A tyrosine on one of the target's β-strands sits among nonpolar side chains, offering a binder both a ring to lean on and a hydroxyl for hydrogen bonds. The target is a dockerin domain-containing protein from Paenibacillus, possibly a single domain of it, and the design is a 94-residue minibinder.

Target sequence: MIDRIKAVSFKDLNQDGRTDIIIIADYITGVNAHGIERLPVAGIYFQKKDNTYTTLPELDKSINQTGHNRTLQNIIQYVSKQRINM

Starting binder: QPFASIFIILFDFLARFPPDENSPAYKRYRRVARAFNAKNPDKLSSGDELKKAFRRLVERLESEGKIGVKVIDDDDDDIEVEISISALIAVFAQ

A model of the two together, with the target as the first chain:
């Protein structure tokens, strides 16, 4: 269960001159003797020329599976190494 | 709703990453989000306008004591917060 938003970034991630959006949230994975367990999840919205936004589900999956989803900077650096053309 | 454009994005995100689709709390929030998005299709602004809308949402949450940690720089595009989903829904319902 997603329980909170942790970060939002407004940046041009794919160098097309348009501002994109990154969101990081926490979700609850369980409860143990030490408290509530949480893991991050991130998603990216790329802005298109017509001011609509689109996602790349395989990129989001890659970011989340590799654990680059903990900070905005890690996501930005990870995406900068990809070849993303909108 | 003064934050409509940023709520479209935030609710779309929450619809994509549900941890428990069967949770009664999540089903309630998903129903609210679907009704909101049906009323407000394609009302998105430029990213700069969405950034302004989000910053104003954060200010509203802060003024109501509904935000935890906040790190915002005037020259920074990055906004680190702790906003519960209940707080987002409460502002949306206003």
């Amino acid at each position: 269960m997603i329980d909170r938003i942790k970060a939002v970034s407004f940046k041009d991630l794919n160098q097309d001159g348009r501002t994109d959006i990154i969101i990081i949230a926490d979700y609850i994975t369980g409860v143990n003797a030490h408290g509530i367990e949480r893991l991050p999840v991130a998603g990216i919205y790329f802005q298109k020329k017509d001011n609509t936004y689109t996602t790349l589900p395989e990129l989001d999956k890659s970011i989340n599976q590799t654990g680059h989803n903990r900070t905005l900077q890690n996501i930005i650096q990870y995406v900068s190494k990809q070849r993303i053309n909108m | 709703q003064p934050f409509a454009s940023i709520f479209i994005i935030l609710f779309d995100f929450l619809a994509r990453f549900p941890p428990d689709e069967n949770s009664p709390a999540y089903k309630r929030y998903r129903r609210v989000a679907r009704a909101f998005n049906a009323k407000n299709p394609d009302k998105l602004s430029s990213g700069d306008e969405l950034k302004k809308a989000f910053r104003r949402l954060v200010e509203r949450l802060e003024s109501e004591g509904k935000i935890g940690v906040k790190v915002i720089d005037d020259d920074d595009d990055d906004i680190e917060v702790e906003i519960s989903i209940s707080a987002l829904i409460a502002v949306f319902a206003q």

All structures and substitution effects here come from computer prediction, not measurement.

That tyrosine is target Y45. The binder's first helix meets it with I9, D12, F13 and R16, while the third helix covers target V8, F10, I21 and Y53. Binder residues 77 to 85 pair backbone to backbone with the target's first strand. Each candidate is built on the best design so far, called the parent sequence, and its substitutions carry forward only if it ranks higher.

## Candidate 1

P19→Y, E80→Q and S84→Y leave the ranking about the same. Binder loop residue 19 shifts from target I2 to M1, and Y84 hydrogen bonds to target R4, while Q80 stays peripheral. Binder R16 loses its hydrogen bond to target Y45, so gains and losses may cancel.

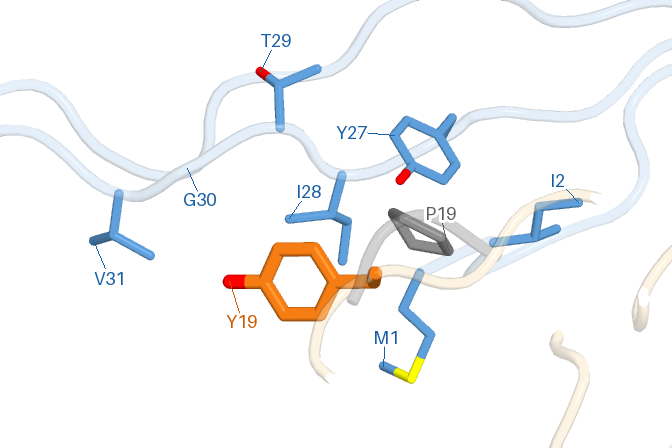
P19→Y near target M1 and I2, with the old side chain gray, the new one orange and target residues blue. These views use one predicted model apiece and draw its polar contacts as dashes; the text follows the consensus of the predictions, so the two can differ.

## Candidate 2

F13→T and L14→R are disfavored by the calculation. In the first helix, the F13 ring lies across target I23, A25, A42, G43 and Y45, whereas threonine offers only a hydrogen bond to Y45. R14 still reaches target I2 but brings charge to a nonpolar surface. Either could explain the drop.

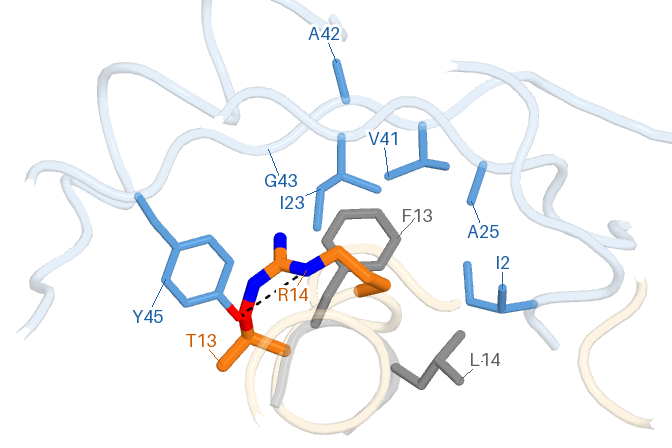
F13→T and L14→R beside target I2, I23, A25 and Y45.

## Candidate 3

With L50→Y, E80→L and I85→R, computed binding holds steady. Y50 keeps leucine's contacts with target I21 and Y53 and adds a hydrogen bond to the target N51 backbone. L80 meets target A7, and R85 preserves the backbone pairing with target D3, which may be why such a different side chain is tolerated.

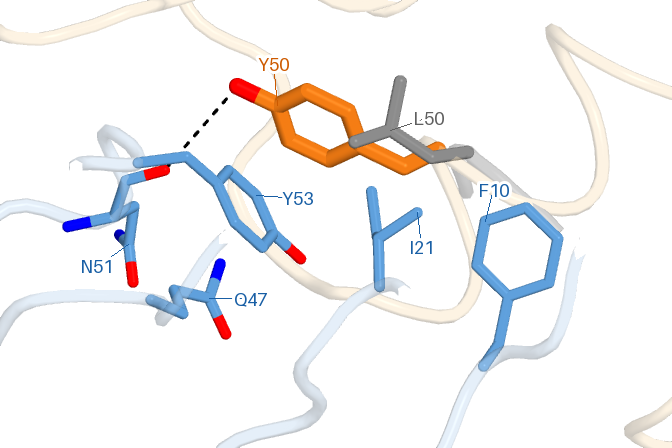
L50→Y with target I21, N51 and Y53.

## Candidate 4

D76→Q and E80→M score level with the parent sequence. Methionine extends from the binder strand to target A7 and L72, while Q76 has no stable partner. The added nonpolar contact brings no evident benefit.

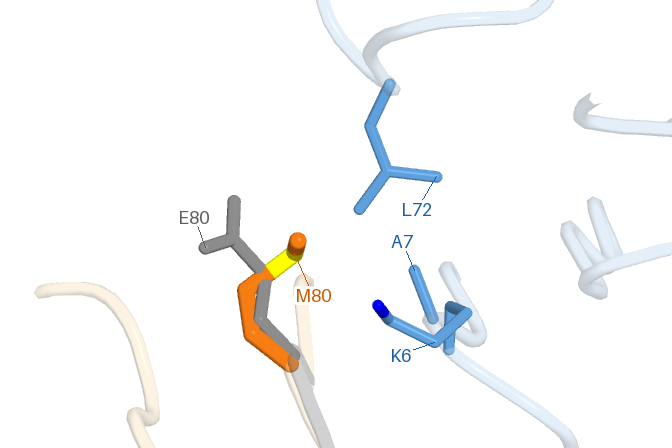
E80→M next to target K6, A7 and L72.

## Candidate 5

D12→H and A33→Y rank higher, and both enter the parent sequence. Like aspartate, H12 rests against target Y45 and hydrogen bonds to it, though a ring may suit that aromatic neighbor better. Y33, in the second helix, has no lasting target contact, so any effect is probably indirect. Elsewhere, binder N40 gains a hydrogen bond to target T54, and binder F17 reaches target I2.

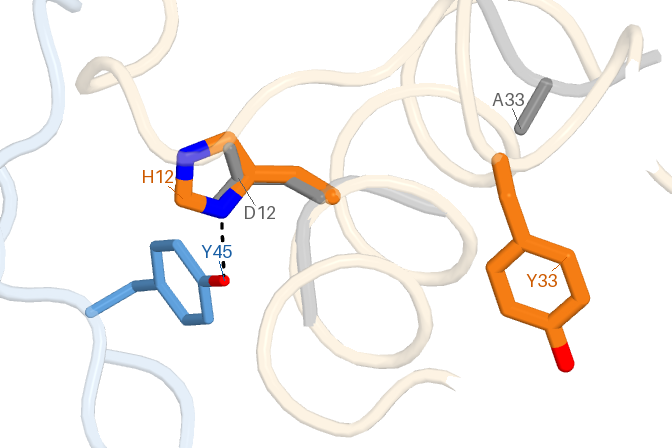
D12→H and A33→Y, shown with target Y45.

## Candidate 6

Computed binding goes down with S45→L and I85→V. Both positions keep their backbone hydrogen bonds, to target Y53 and D3 respectively, so local contacts don't explain it. Binder N40 and L44 lose hydrogen bonds to target T54 and N51, hinting at a shift in the loop that holds residue 45.

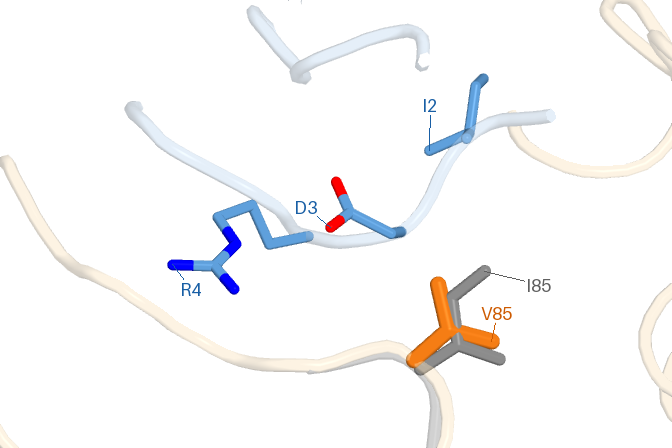
I85→V beside target I2, D3 and R4.

## Candidate 7

G47→V with D77→T scores below the parent sequence. In the third helix, V47 touches target T19 but gives up glycine's backbone hydrogen bond to target Y53. T77 still pairs with the target F10 backbone but, being neutral, cannot keep the salt bridge to target K11. Both losses are plausible causes.

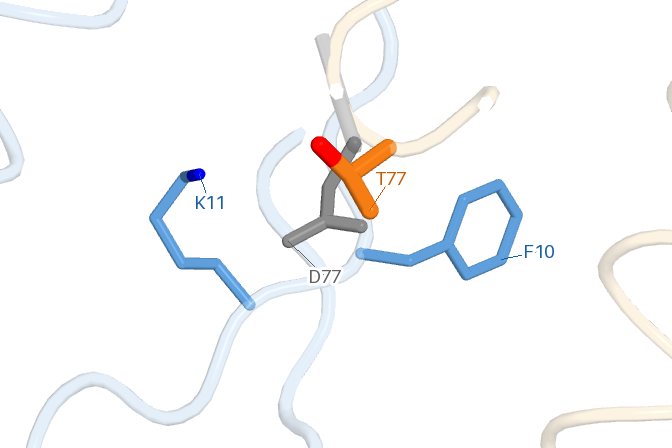
D77→T near target F10 and K11.

## Candidate 8

F17→I and F54→I make the modelled interaction much weaker. Binder residue 17 keeps target V41 but loses I2, and residue 54 keeps target F10 but loses V8. Isoleucine is hydrophobic too, so the likely problem is the missing reach and flat face of one or both rings.

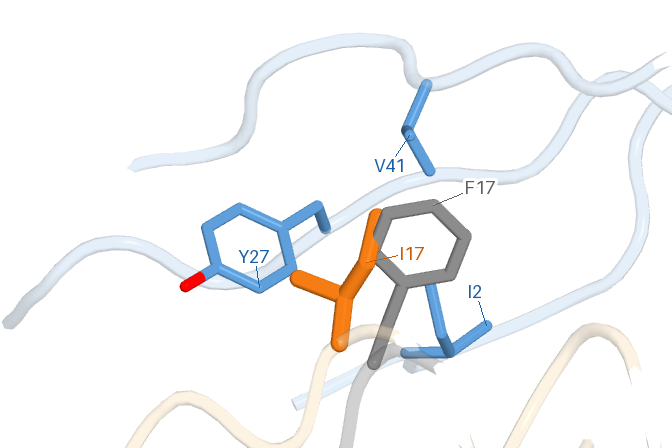
F17→I among target I2, Y27 and V41.

## Candidate 9

I6→Y plus D77→V ranks far lower. Binder residue 6 only grazes the target either way. V77 lies against target F10 and K11 but forms no salt bridge. Binder H12 also loses its hydrogen bond to target Y45, and F13 slips off target V41 and A42, suggesting a displaced first helix.

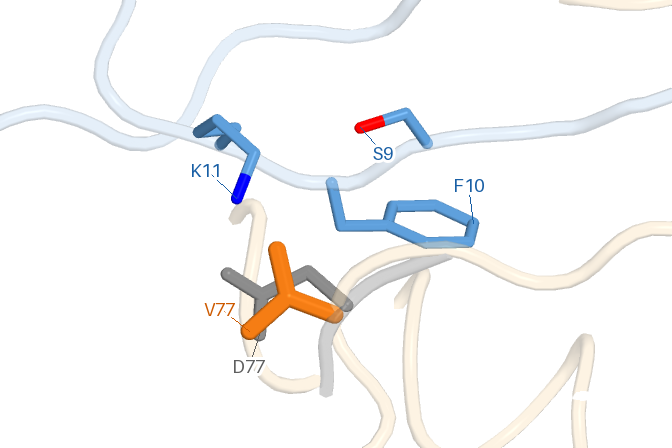
D77→V with target S9, F10 and K11.

## Candidate 10

The calculation disfavors H12→D, S45→L and R56→L. Binder residues 12 and 45 retain their contacts with target Y45 and Y53, and residue 56 stays off the interface. The set partly undoes candidate 5 and repeats a substitution from candidate 6, but the direct contacts identify no culprit.

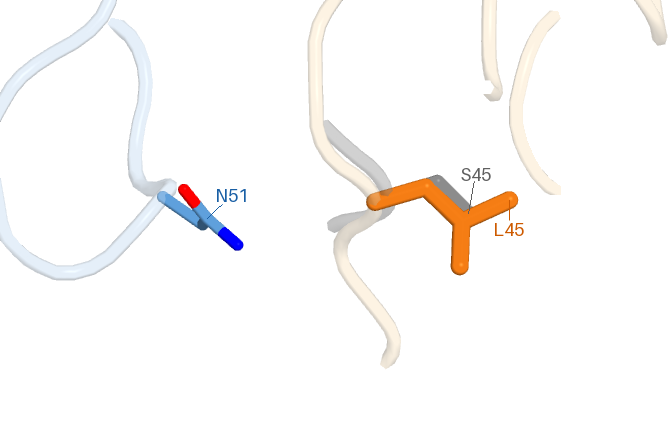
S45→L close to target N51.

## Candidate 11

Q1→S, L44→G and I85→V lower computed binding. Binder residue 1 has no target partner, and V85 keeps isoleucine's contacts. The clearest loss is at loop residue 44, where glycine cannot cover target Y53 and its flexibility may explain the broken backbone bond to target N51.

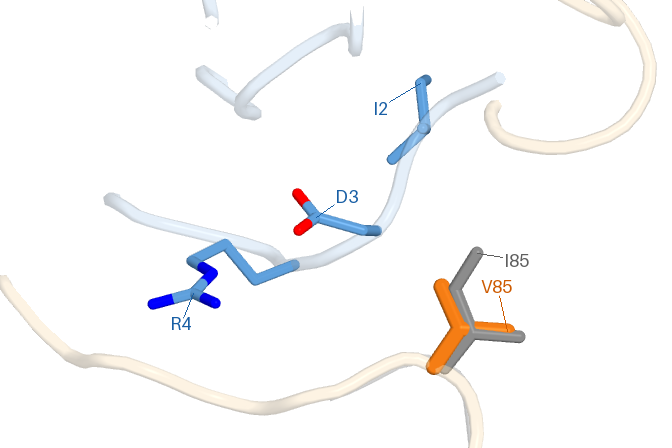
I85→V alongside target I2, D3 and R4.

## Candidate 12

F54→V and D77→W score far below the parent sequence. The smaller V54 no longer reaches target V8. W77 leans on target F10 but loses both the backbone bond to it and the salt bridge with target K11. Bulk seems a poor replacement for these polar links, though the two effects cannot be separated.

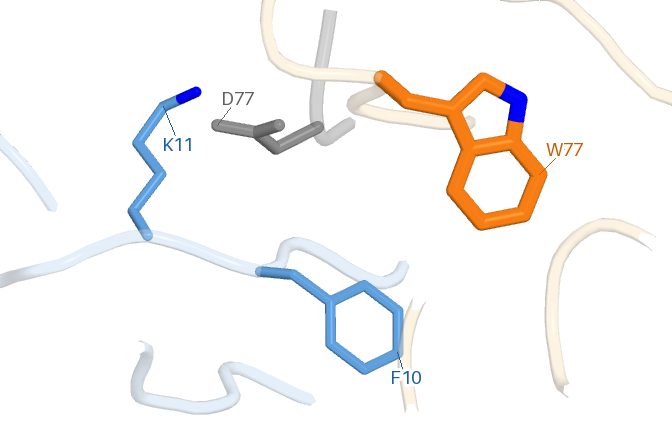
D77→W beside target F10 and K11.

## Candidate 13

N40→H, L50→E and D77→T are strongly disfavored. H40 drops the hydrogen bonds to target T54 and T55, and T77 trades the salt bridge with target K11 for a hydrogen bond. E50 leaves target Y53 and places a carboxylate against target F10 and I21, probably a costly spot for a charge.

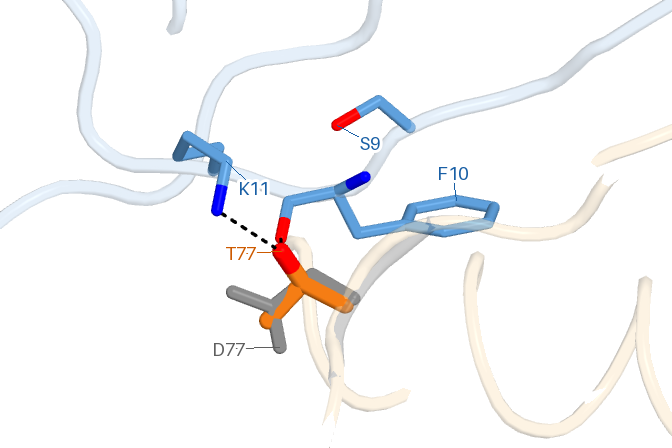
D77→T with target S9, F10 and K11.

## Candidate 14

The modelled interaction gets weaker with F17→L, S46→V and E80→M. L17 still touches target I2 and V41, V46 remains marginal, and M80 meets target A7 and L72 as in the neutral candidate 4. Leucine may fit less snugly than the ring, but the contacts leave the cause open.

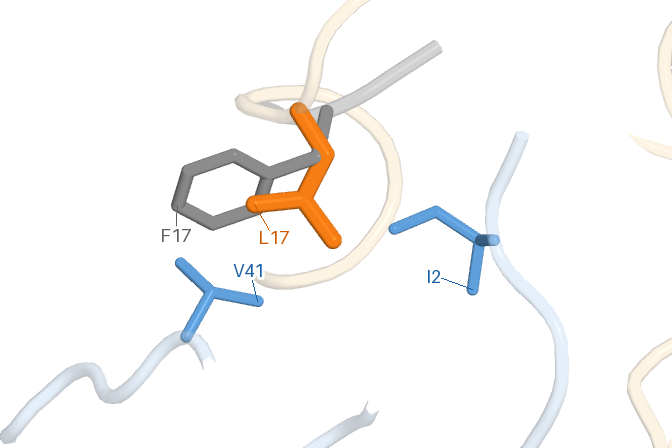
F17→L near target I2 and V41.

## Candidate 15

I9→T together with K43→M ranks lower. Binder I9 spans target I21, Y45 and Y53, while the smaller, more polar threonine reaches only Y45. M43 loses lysine's contact with target D50. Poorer hydrophobic filling and the loss of a positive charge near that aspartate could both contribute.

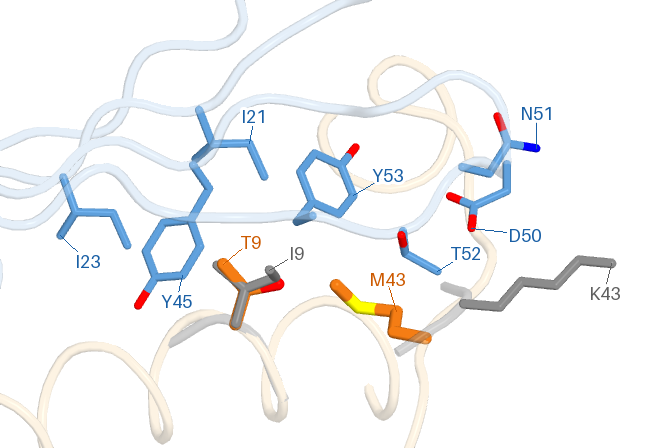
I9→T and K43→M with target I21, Y45, D50 and Y53.

## Candidate 16

Computed binding falls sharply with I9→T, F54→I and I79→W. The binder cannot be placed reliably, so there are no new contacts to interpret. Shrinking two hydrophobic residues while putting tryptophan into the strand that pairs with target V8 may disrupt the whole fit.

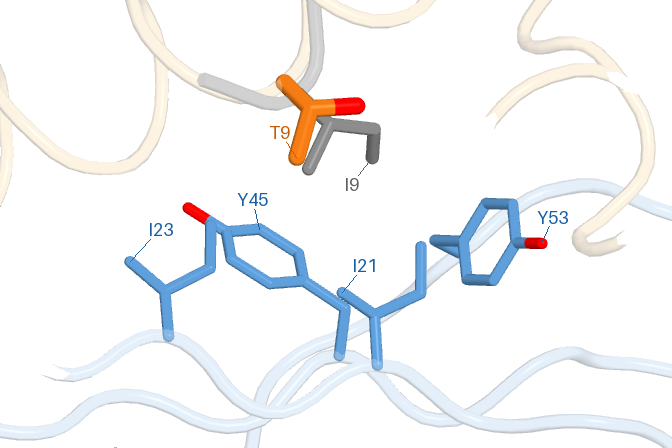
I9→T, shown with target I21, I23, Y45 and Y53.

## Candidate 17

N40→M and S46→H make no appreciable difference to the ranking. M40 exchanges hydrogen bonds to target T54 and T55 for nonpolar contact with target Y45 and Y53, apparently an even trade. H46, like serine, only skims the target.

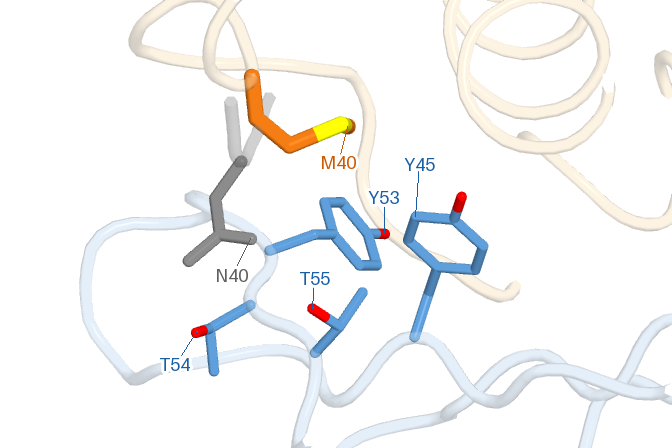
N40→M among target Y45, Y53, T54 and T55.

## Candidate 18

G47→F and D77→W weaken the modelled interaction. F47 spreads over a broad target patch including T19, I21, Y45 and Y53, and its backbone bond moves from target Y53 to Q47. W77 loses the backbone pairing with target F10 and the salt bridge to target K11. The added surface apparently does not compensate.

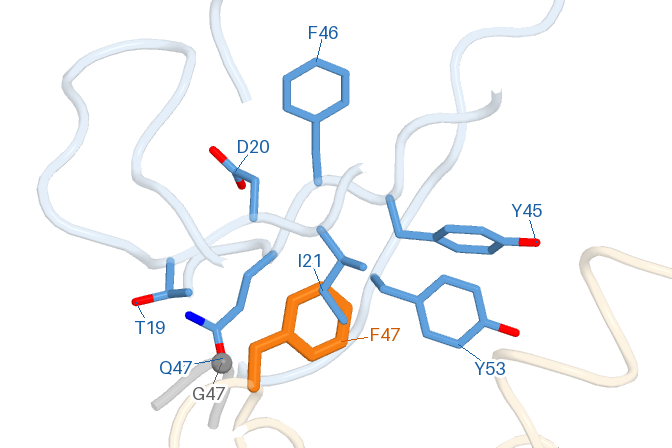
G47→F with target T19, I21, Y45, Q47 and Y53.

## Candidate 19

P18→N, K66→L and I85→V are favored by the calculation and join the parent sequence. Just past the first helix, N18 hydrogen bonds to the backbone of target I2, where proline had no stable contact. L66 is off the interface and V85 keeps the existing contacts, so the new bond is a plausible, unproven explanation. Binder N40 lets go of target T54 here too, suggesting that link is dispensable.

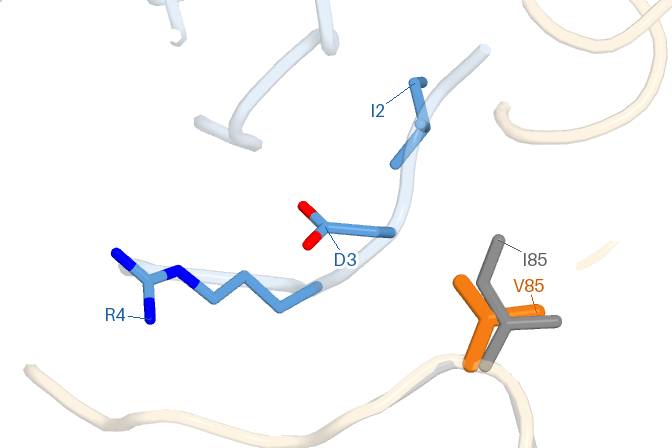
I85→V next to target I2, D3 and R4.

## The resulting design

Candidate 19 is the best overall and ranks far above the start, carrying D12→H, P18→N, A33→Y, K66→L and I85→V.

Final binder: QPFASIFIILFHFLARFNPDENSPAYKRYRRVYRAFNAKNPDKLSSGDELKKAFRRLVERLESEGLIGVKVIDDDDDDIEVEISVSALIAVFAQ

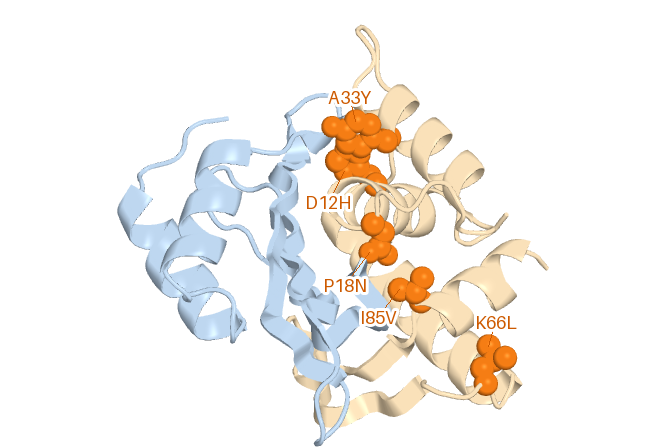
The final complex, with the target pale blue, the binder pale orange and side chains that differ from the start as orange spheres.

## What this target wants

Substitutions always came in groups, so preferences at single positions are inferences. The predictions favor broad hydrophobic coverage of the target's strands: phenylalanine at binder position 13 over target I23 and Y45, at 17 across target I2 and V41, and at 54 against target V8 and F10. Sizeable nonpolar side chains at binder positions 9, 44 and 50 surround target Y53, with tyrosine also tolerated at 50.

They also favor an intact backbone pairing along binder residues 77 to 85, with aspartate at 77 facing target K11. Histidine at 12 beside target Y45 and asparagine at 18 near the target I2 backbone both accompany gains, while serine 45 and glycine 47 appear best kept.

Candidates that shrink the aromatic anchors, put polar or charged groups in their hydrophobic patch, or replace binder D77 rank lower. Extra contact from binder positions 80 and 84 brings no evident gain in predicted binding.